# A nanobody against a Leptospira thiol-disulfide isomerase

The target is a thiol-disulfide isomerase from Leptospira, or possibly one domain of it: MIVLDFWATWCEPCAKAVPTINEWKHSVSETDFVFRGINTDTTEPLDKIKKDMIRLNMSYPTLLDKDWKMTDFYKVEGIPCVLVFDRSGKIVYRQYGLEKEDLTGLLIRSHVWAKSDLP

The binder starts as this 118-residue nanobody: EVQLQESGGGLVQAGGSLRLSCAASGSSFSTYDVGWYRQAPGKQREVVAVINTQGITGYVDSVKGRFTISRDNAKNTVYLQMNSLKPEDTAVYYCNVLPLYGGNVLEWGKGTLVTVSS

Structure prediction before any mutation:
């Protein structure tokens, strides 16, 4: 399973979602799930993006989508946006906005997704 | 266009059992993941059990070993078997689909009240 977190340095709701995504990541198996940020800033320099990742305590690496190729391809219409992909590359979950209260449901669904995505 | 109807709630003594049913009209459940939720007075609605299209299940810790979610695709129905009921299980219980692209649930049904007395 792959979890993508679409975010930008100017996005305060994205920043507020990071602690929940960190807890999600730490509560699931690394053999079942890979977490990656997708940064959607078009003009911010890399060193500022890295500073924000440190400031937010992001526990997962981020990829740059400066031309929005991934953002447009997956039809991400706003941020924060979380996408979950199964082993075949199919999107099985899409969430705009993520709050602390969502975590219990995400953990239950993650267990079911990991079992459904068997080799 | 899909309408959800929960049933099977009632008053039961602690240690008792109930079986809840969730029927869908207007479309088939068989293509959806389905969850049971509950809402106690003054609290937020919370998911307690999930079943996917392949019959794989997941539960919150507070109900593991006591509750069993199941589905009967021929009857277009999802069930929640609740055993060893406790007063803290008192809530209105709801079902809903878990769409492939999360964040959107269907229009909620009226729910079914479960009251567990000590």
């Amino acid at each position: 399973m792959i979890v993508l977190d679409f975010w930008a340095t100017w996005c305060e709701p994205c920043a507020k979602a990071v602690p929940t995504i960190n807890e999600w990541k730490h509560s699931v198996s690394e053999t079942d799930f890979v977490f990656r940020g997708i940064n959607t800033d078009t003009t911010e320099p890399l060193d500022k993006i890295k500073k924000d990742m440190i400031r937010l305590n992001m526990s997962y690496p981020t990829l740059l989508d400066k031309d929005w190729k991934m953002t447009d391809f997956y039809k991400v219409e706003g941020i924060p946006c979380v996408l979950v992909f199964d082993r075949s590359g199919k999107i099985v979950y899409r969430q705009y906005g993520l709050e602390k209260e969502d975590l219990t449901g995400l953990l239950i669904r993650s267990h079911v997704w990991a079992k459904s995505d068997l080799p | 266009e899909v309408q959800l109807q929960e049933s099977g709630g009632g008053l039961v003594q602690a240690g008792g059992s109930l079986r809840l049913s969730c029927a869908a009209s207007g479309s088939s459940f068989s293509t959806y993941d389905v969850g049971w939720y509950r809402q106690a007075p003054g609290k937020q609605r919370e998911v307690v059990a999930v079943i996917n299209t392949q019959g794989i299940t997941g539960y919150v810790d507070s109900v593991k070993g006591r509750f069993t979610i199941s589905r009967d695709n021929a009857k277009n129905t999802v069930y929640l078997q609740m055993n060893s009921l406790k007063p803290e299980d008192t809530a209105v219980y709801y079902c809903n689909v878990l769409p492939l692209y999360g964040g959107n649930v269907l229009e909620w049904g009226k729910g079914t009240l479960v009251t567990v007395s000590s």

Residues are numbered sequentially along each chain, not by an antibody scheme. All structures and binding effects here are computed, not measured.

The site has two parts. The nanobody's CDR2 and nearby framework lie against a helical surface of the target that includes Ile108, Val112 and Ser116. CDR3 meets the target's strand around Tyr93 and Arg94, and also reaches Arg109 on the helical side.

## CDR3 at the strand, CDR2 at the helix

Once Tyr101→Ser is in the sequence, predicted affinity is lower. In the parent sequence, the best design so far, this CDR3 tyrosine packs against the target's Ile91 and Arg94. The variant has no reliable pose, perhaps because serine is too short to cover that surface.

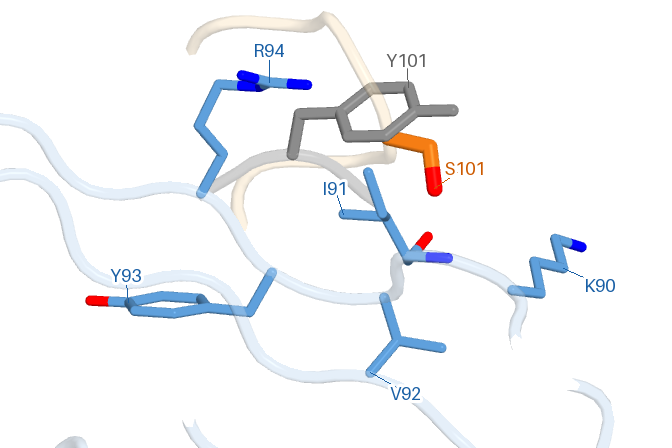
Tyr101→Ser laid onto the parent's pose near target Ile91 and Arg94, with the old side chain gray, the new one orange and target residues blue. Each close-up shows one of several predicted models, with close polar atoms joined by dashes; the text goes by what most predictions agree on, which may be fewer bonds.

When you put Asn52→Val into CDR2, modelled affinity falls. The asparagine rests on the target's Val112 and hydrogen-bonds to its Ser116. Valine has no polar group to make that bond, which may be why the variant's placement becomes uncertain.

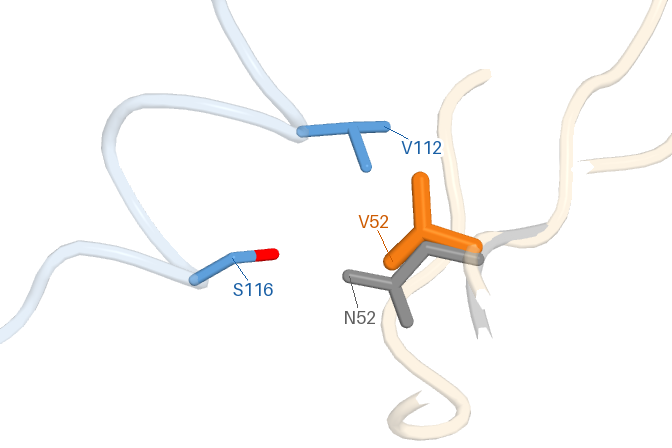
Asn52→Val laid onto the parent's pose, with target Val112 and Ser116.

For the variant with Tyr59→Phe, Pro99→Phe and Gly102→Asp, the predicted strength of binding shrinks. In the parent, Tyr59 of CDR2 only grazes target Ile108, while in CDR3 the Pro99 backbone hydrogen-bonds to target Arg109 and Gly102 brushes target Arg94. No convincing complex emerges, and the blame cannot be divided among the replacements.

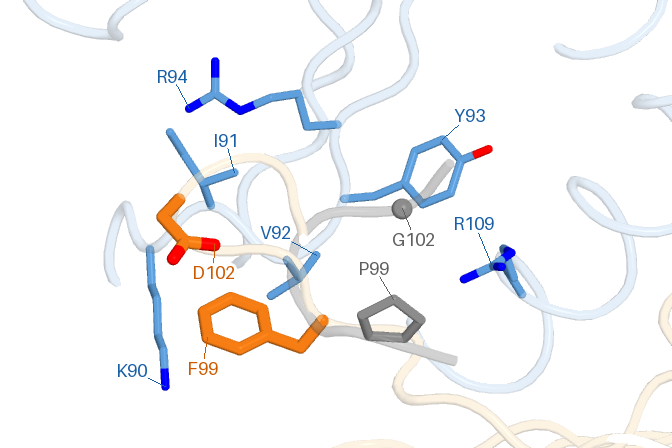
Pro99→Phe and Gly102→Asp, with target residues Lys90 to Arg94 and Arg109.

The Leu100→Pro variant is predicted to bind more strongly, and it becomes the parent sequence. The leucine makes a main-chain hydrogen bond with target Tyr93, whereas proline only skims target Ile91, Val92 and Tyr93. The binder's Pro99 also loses its bond to Arg109. These contacts do not explain the gain, though proline restricts the backbone and may favor a useful CDR3 conformation.

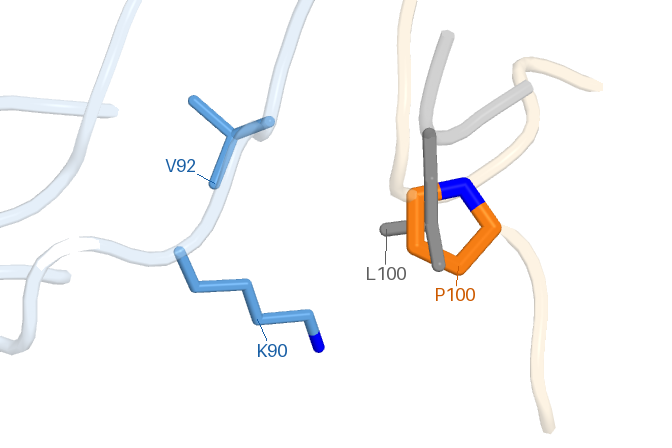
Leu100→Pro, with target Lys90 and Val92.

## CDR2 against the helical surface

For the binder carrying Asn52→Leu, the computed association is strongly disfavored relative to the parent sequence, and no clear pose remains. Leucine is close to asparagine in shape but, like valine, cannot hydrogen-bond to target Ser116. Hydrophobic contact with target Val112 seems not to be enough here.

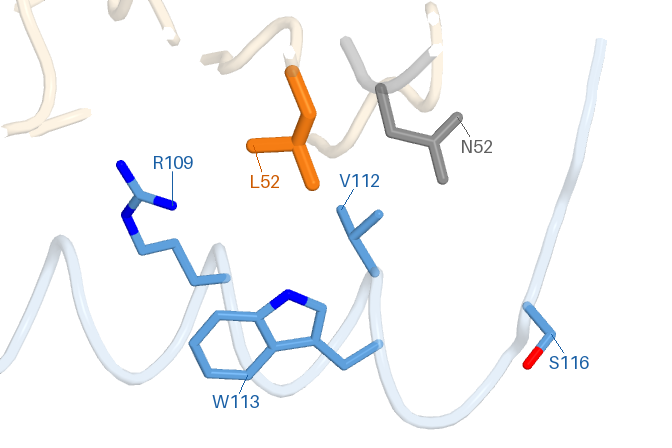
Asn52→Leu, with target Arg109, Val112, Trp113 and Ser116.

Relative to the parent sequence, Gly58→Ile is predicted to make a far poorer binder. This CDR2 glycine lightly touches the target's Ile108, His111 and Val112, and the variant cannot be placed with confidence. A light contact need not mean spare room: glycine may be what lets the backbone approach the helix so closely.

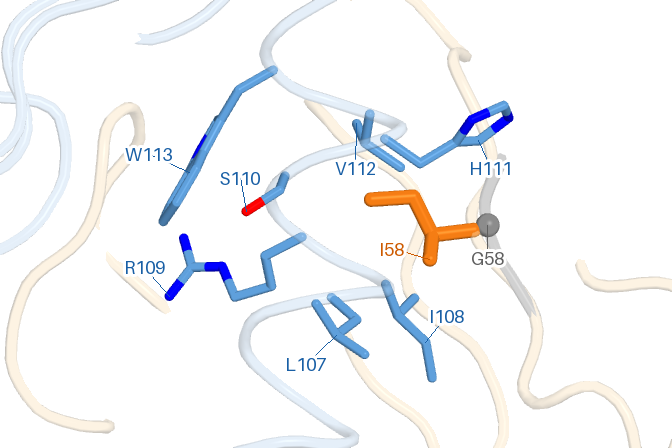
Gly58→Ile laid onto the parent's pose, with target residues Leu107 to Trp113.

## CDR3 between Arg109 and Arg94

Once Leu98→Asp, Pro99→Arg and Gly102→Met are in CDR3, expected affinity is much higher, and all three are carried forward. Leu98 merely packs against target Arg109, while aspartate forms a salt bridge with it and packs on target Tyr93. Arg99 grazes target Arg94, where the proline has no stable contact. Met102 brushes target Arg94 and Tyr96, and is about as peripheral as the glycine it replaces.

The surroundings shift too. The binder's Asp33 gives up its own salt bridge to Arg109, framework Tyr37 gains a hydrogen bond to that arginine, framework Val47 settles on target Gly105, and Pro100 packs on target Ile91. A better-placed partner for Arg109 is an attractive explanation, but no variant isolates Asp98.

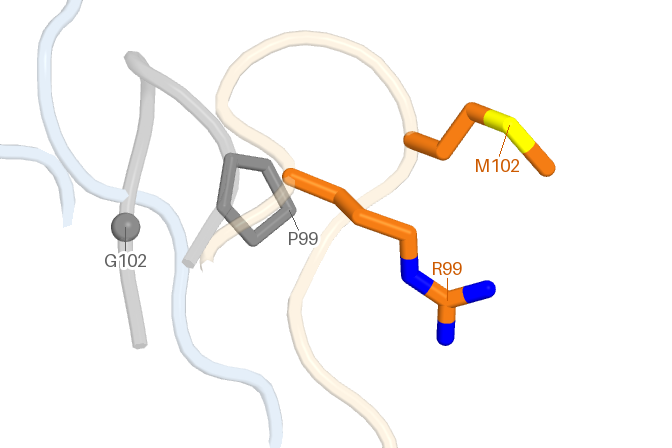
Gly102→Met and Pro99→Arg, with the old binder laid onto the new pose and no target residue close enough to be drawn.

When you put Tyr101→Arg into the binder, predicted affinity rises, and this variant becomes the parent. By now the tyrosine has only a glancing contact with target Arg94, whereas Arg101 hydrogen-bonds to it through the backbone. Two arginines offer no charge complementarity, so the benefit may lie in how the loop sits. Together with the earlier serine result, this hints that a long side chain suits the position, though the backgrounds differ.

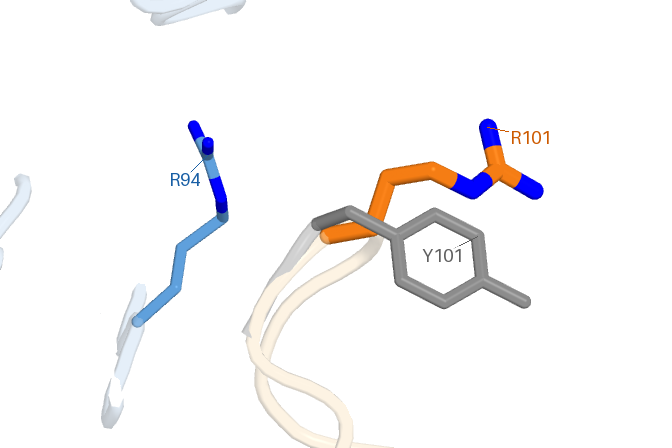
Tyr101→Arg, with target Arg94.

## The strand edge and the Ile108 patch

For the variant with Val50→Gln, Gly103→Asp and Asn104→Trp, the modelled strength of binding shrinks sharply, leaving no dependable pose. In the parent, Val50 of CDR2 packs against target Ile108 and Arg109, and Gly103 skims target Arg94 and Tyr96. Asn104 pairs its main chain with that of target Arg94, packs on Gln95 and hydrogen-bonds to the Tyr96 backbone. Both parts of the interface are altered at once, so either could account for the loss.

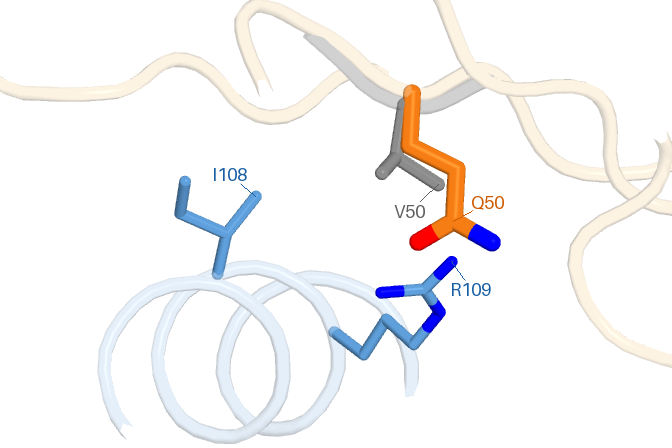
Val50→Gln laid onto the parent's pose, with target Ile108 and Arg109.

The Gly103→His variant is expected to bind less strongly. Histidine keeps the light contacts with target Arg94 and Tyr96 and just reaches target Glu77, but the binder's neighboring Asn104 loses its hydrogen bond to the Tyr96 backbone. Glycine may allow the loop geometry that this bond requires.

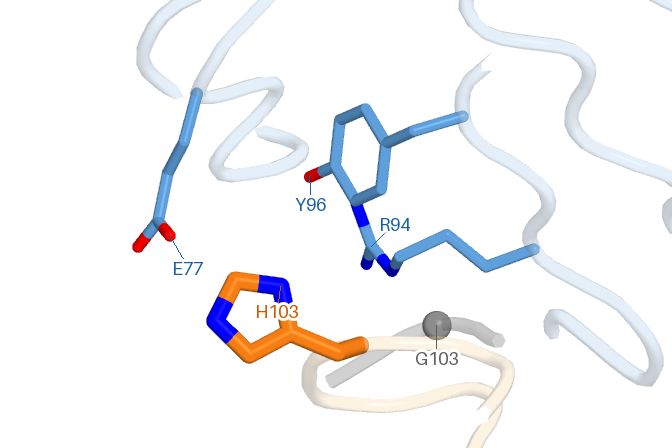
Gly103→His, with target Glu77, Arg94 and Tyr96.

For the binder carrying Arg99→Gln, the predicted association is on par with the parent sequence, so arginine stays. Either side chain only brushes target Arg94. The positive charge at this CDR3 position therefore seems dispensable.

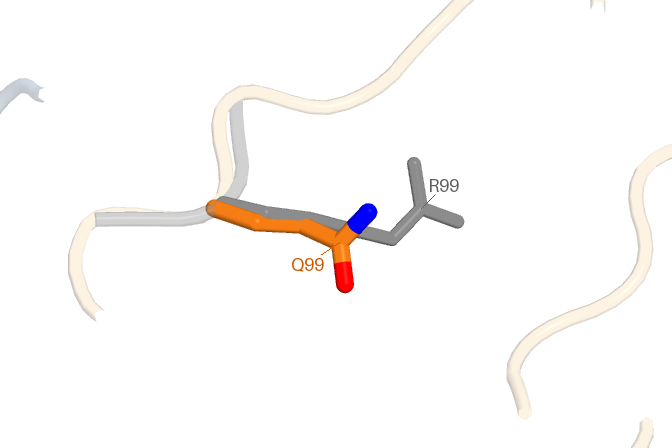
Arg99→Gln, with no target residue close enough to be drawn.

Relative to the parent sequence, Val50→Asp makes a much poorer binder in the prediction, with no settled pose. An acid near target Arg109 might look appealing, but the valine also packs against target Ile108. Burying a carboxylate beside that hydrophobic side chain is likely costly, and the binder's Asp98 already pairs with the arginine.

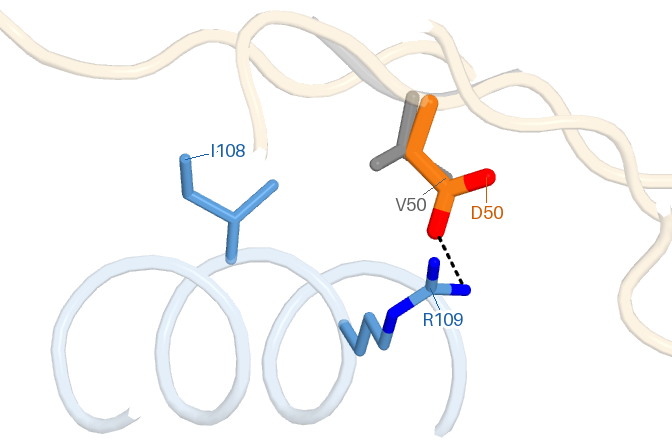
Val50→Asp, with target Ile108 and Arg109.

Once Pro100→Thr and Asn104→Arg are in the sequence, computed affinity is far lower and the binding mode is unresolved. In the parent, Pro100 packs on target Ile91 and Val92, and its backbone hydrogen-bonds to Arg94. Asn104 holds the same strand from Arg94 to Tyr96. Threonine could loosen the loop, and arginine may be too long to stand in for asparagine, but their effects cannot be separated.

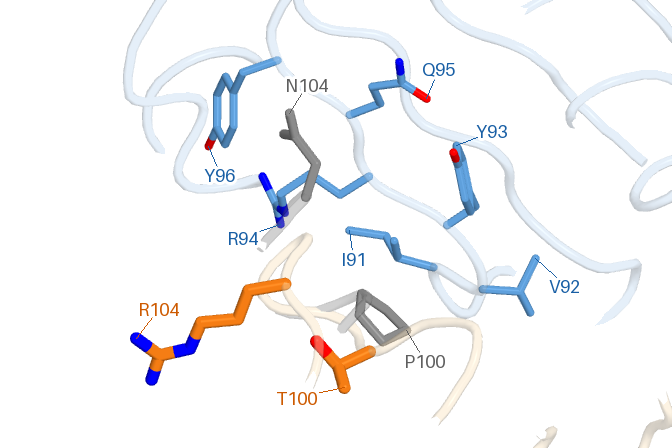
Pro100→Thr and Asn104→Arg, with target residues Ile91 to Tyr96.

## CDR2 and the flanks of CDR3

When you put Gly58→Arg into CDR2, predicted affinity falls steeply. The glycine lies just against target Ile108 and Val112, and the arginine variant finds no trustworthy pose. Since a branched hydrophobe and a flexible charged side chain both fare badly, the likely problem is lack of space or a backbone shape that needs glycine.

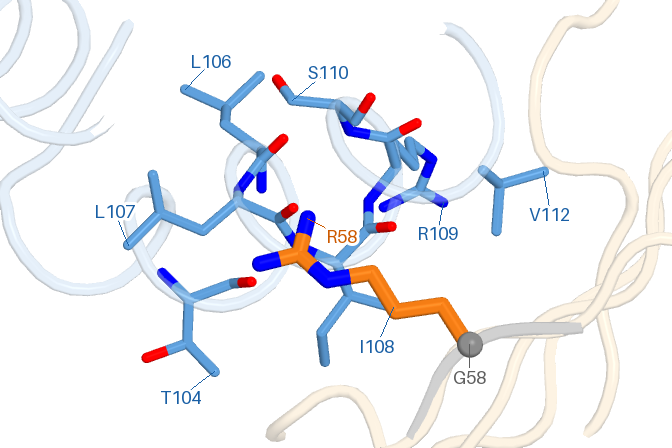
Gly58→Arg laid onto the parent's pose, with target residues including Thr104, Ile108, Arg109 and Val112.

For the variant with Asn52→Gln, Arg99→Lys and Asn104→Asp, the expected strength of binding shrinks greatly, and the complex is poorly defined. All three replacements look conservative. Yet glutamine moves the amide that bonds to target Ser116, and aspartate lacks the side-chain donor that Asn104 can offer the target's Tyr96 backbone. Position 99 only grazes target Arg94 and tolerates glutamine, so the asparagines are the likelier causes, though neither is isolated here.

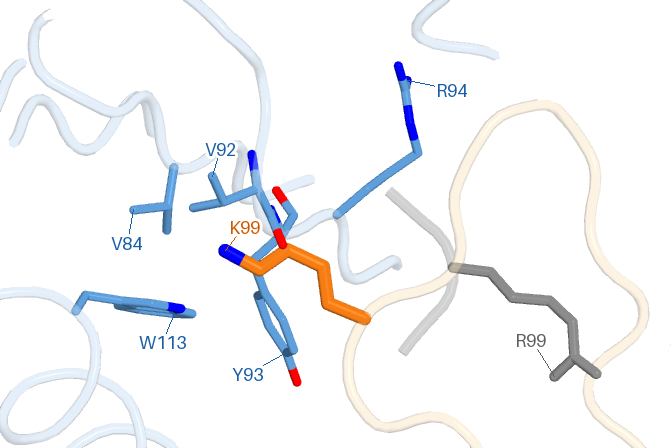
Arg99→Lys laid onto the parent's pose, with target residues including Val92, Tyr93 and Arg94.

The variant with Val105→Pro and Leu106→Glu is predicted to bind more strongly, and both replacements are kept. Neither CDR3 position has a persistent target contact before or after, although framework Val60 regains its packing on target Ile108. The effect is presumably indirect, perhaps a stiffer loop base or a polar residue replacing an exposed hydrophobe, and the contacts do not settle it.

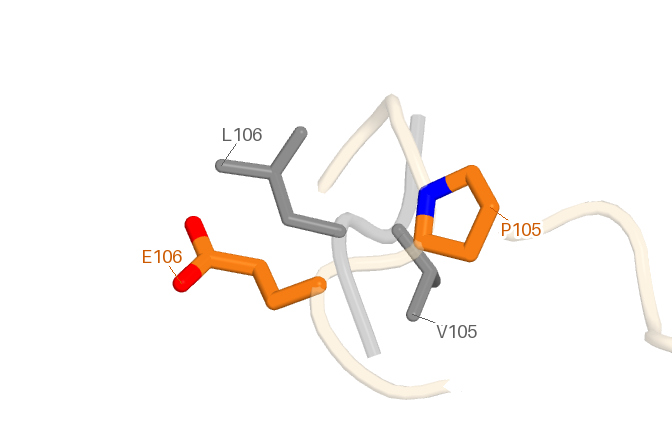
Val105→Pro and Leu106→Glu, with no target residue close enough to be drawn.

## What the target asks of a binder

That variant is the best design overall, with a confidently modelled interface and far better predicted binding than the start: EVQLQESGGGLVQAGGSLRLSCAASGSSFSTYDVGWYRQAPGKQREVVAVINTQGITGYVDSVKGRFTISRDNAKNTVYLQMNSLKPEDTAVYYCNVDRPRMGNPEEWGKGTLVTVSS

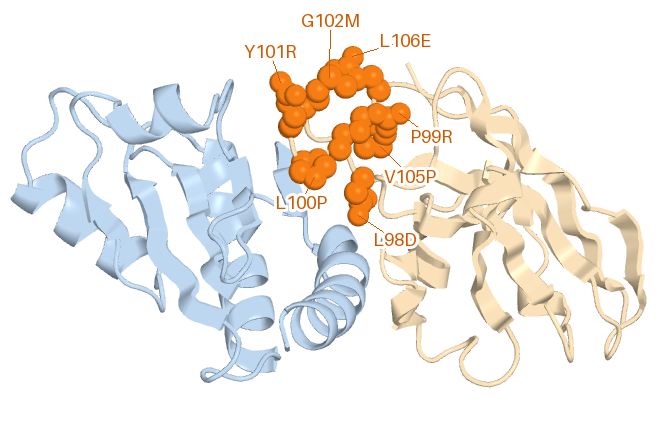
The whole final complex, with the target pale blue, the binder pale orange and side chains that differ from the start as orange spheres.

On the helical side, the predictions favor keeping the original surface. The binder's Val47, Val50, Ile56 and Val60 give hydrophobic cover around target Ile108 and Val112, and a short amide at position 52 reaches target Ser116. Target Arg109 is met by an acid at position 98 and a hydrogen bond from Tyr37.

Along the strand, they favor a CDR3 shaped for backbone hydrogen bonds. Pro100 packs on target Ile91 and Val92, the main chain at Pro100 and Arg101 engages target Arg94, and Asn104 holds target Gln95 and Tyr96. Position 99 accepts arginine or glutamine, and the Pro105 and Glu106 pair seems to help without steady contact.

The predictions argue against replacing the binder's glycines at 58 and 103 with bulky residues, putting an acid at 50, or trading Asn52 for a hydrophobe. Asn104 also looks worth keeping, although it is only ever changed alongside other residues.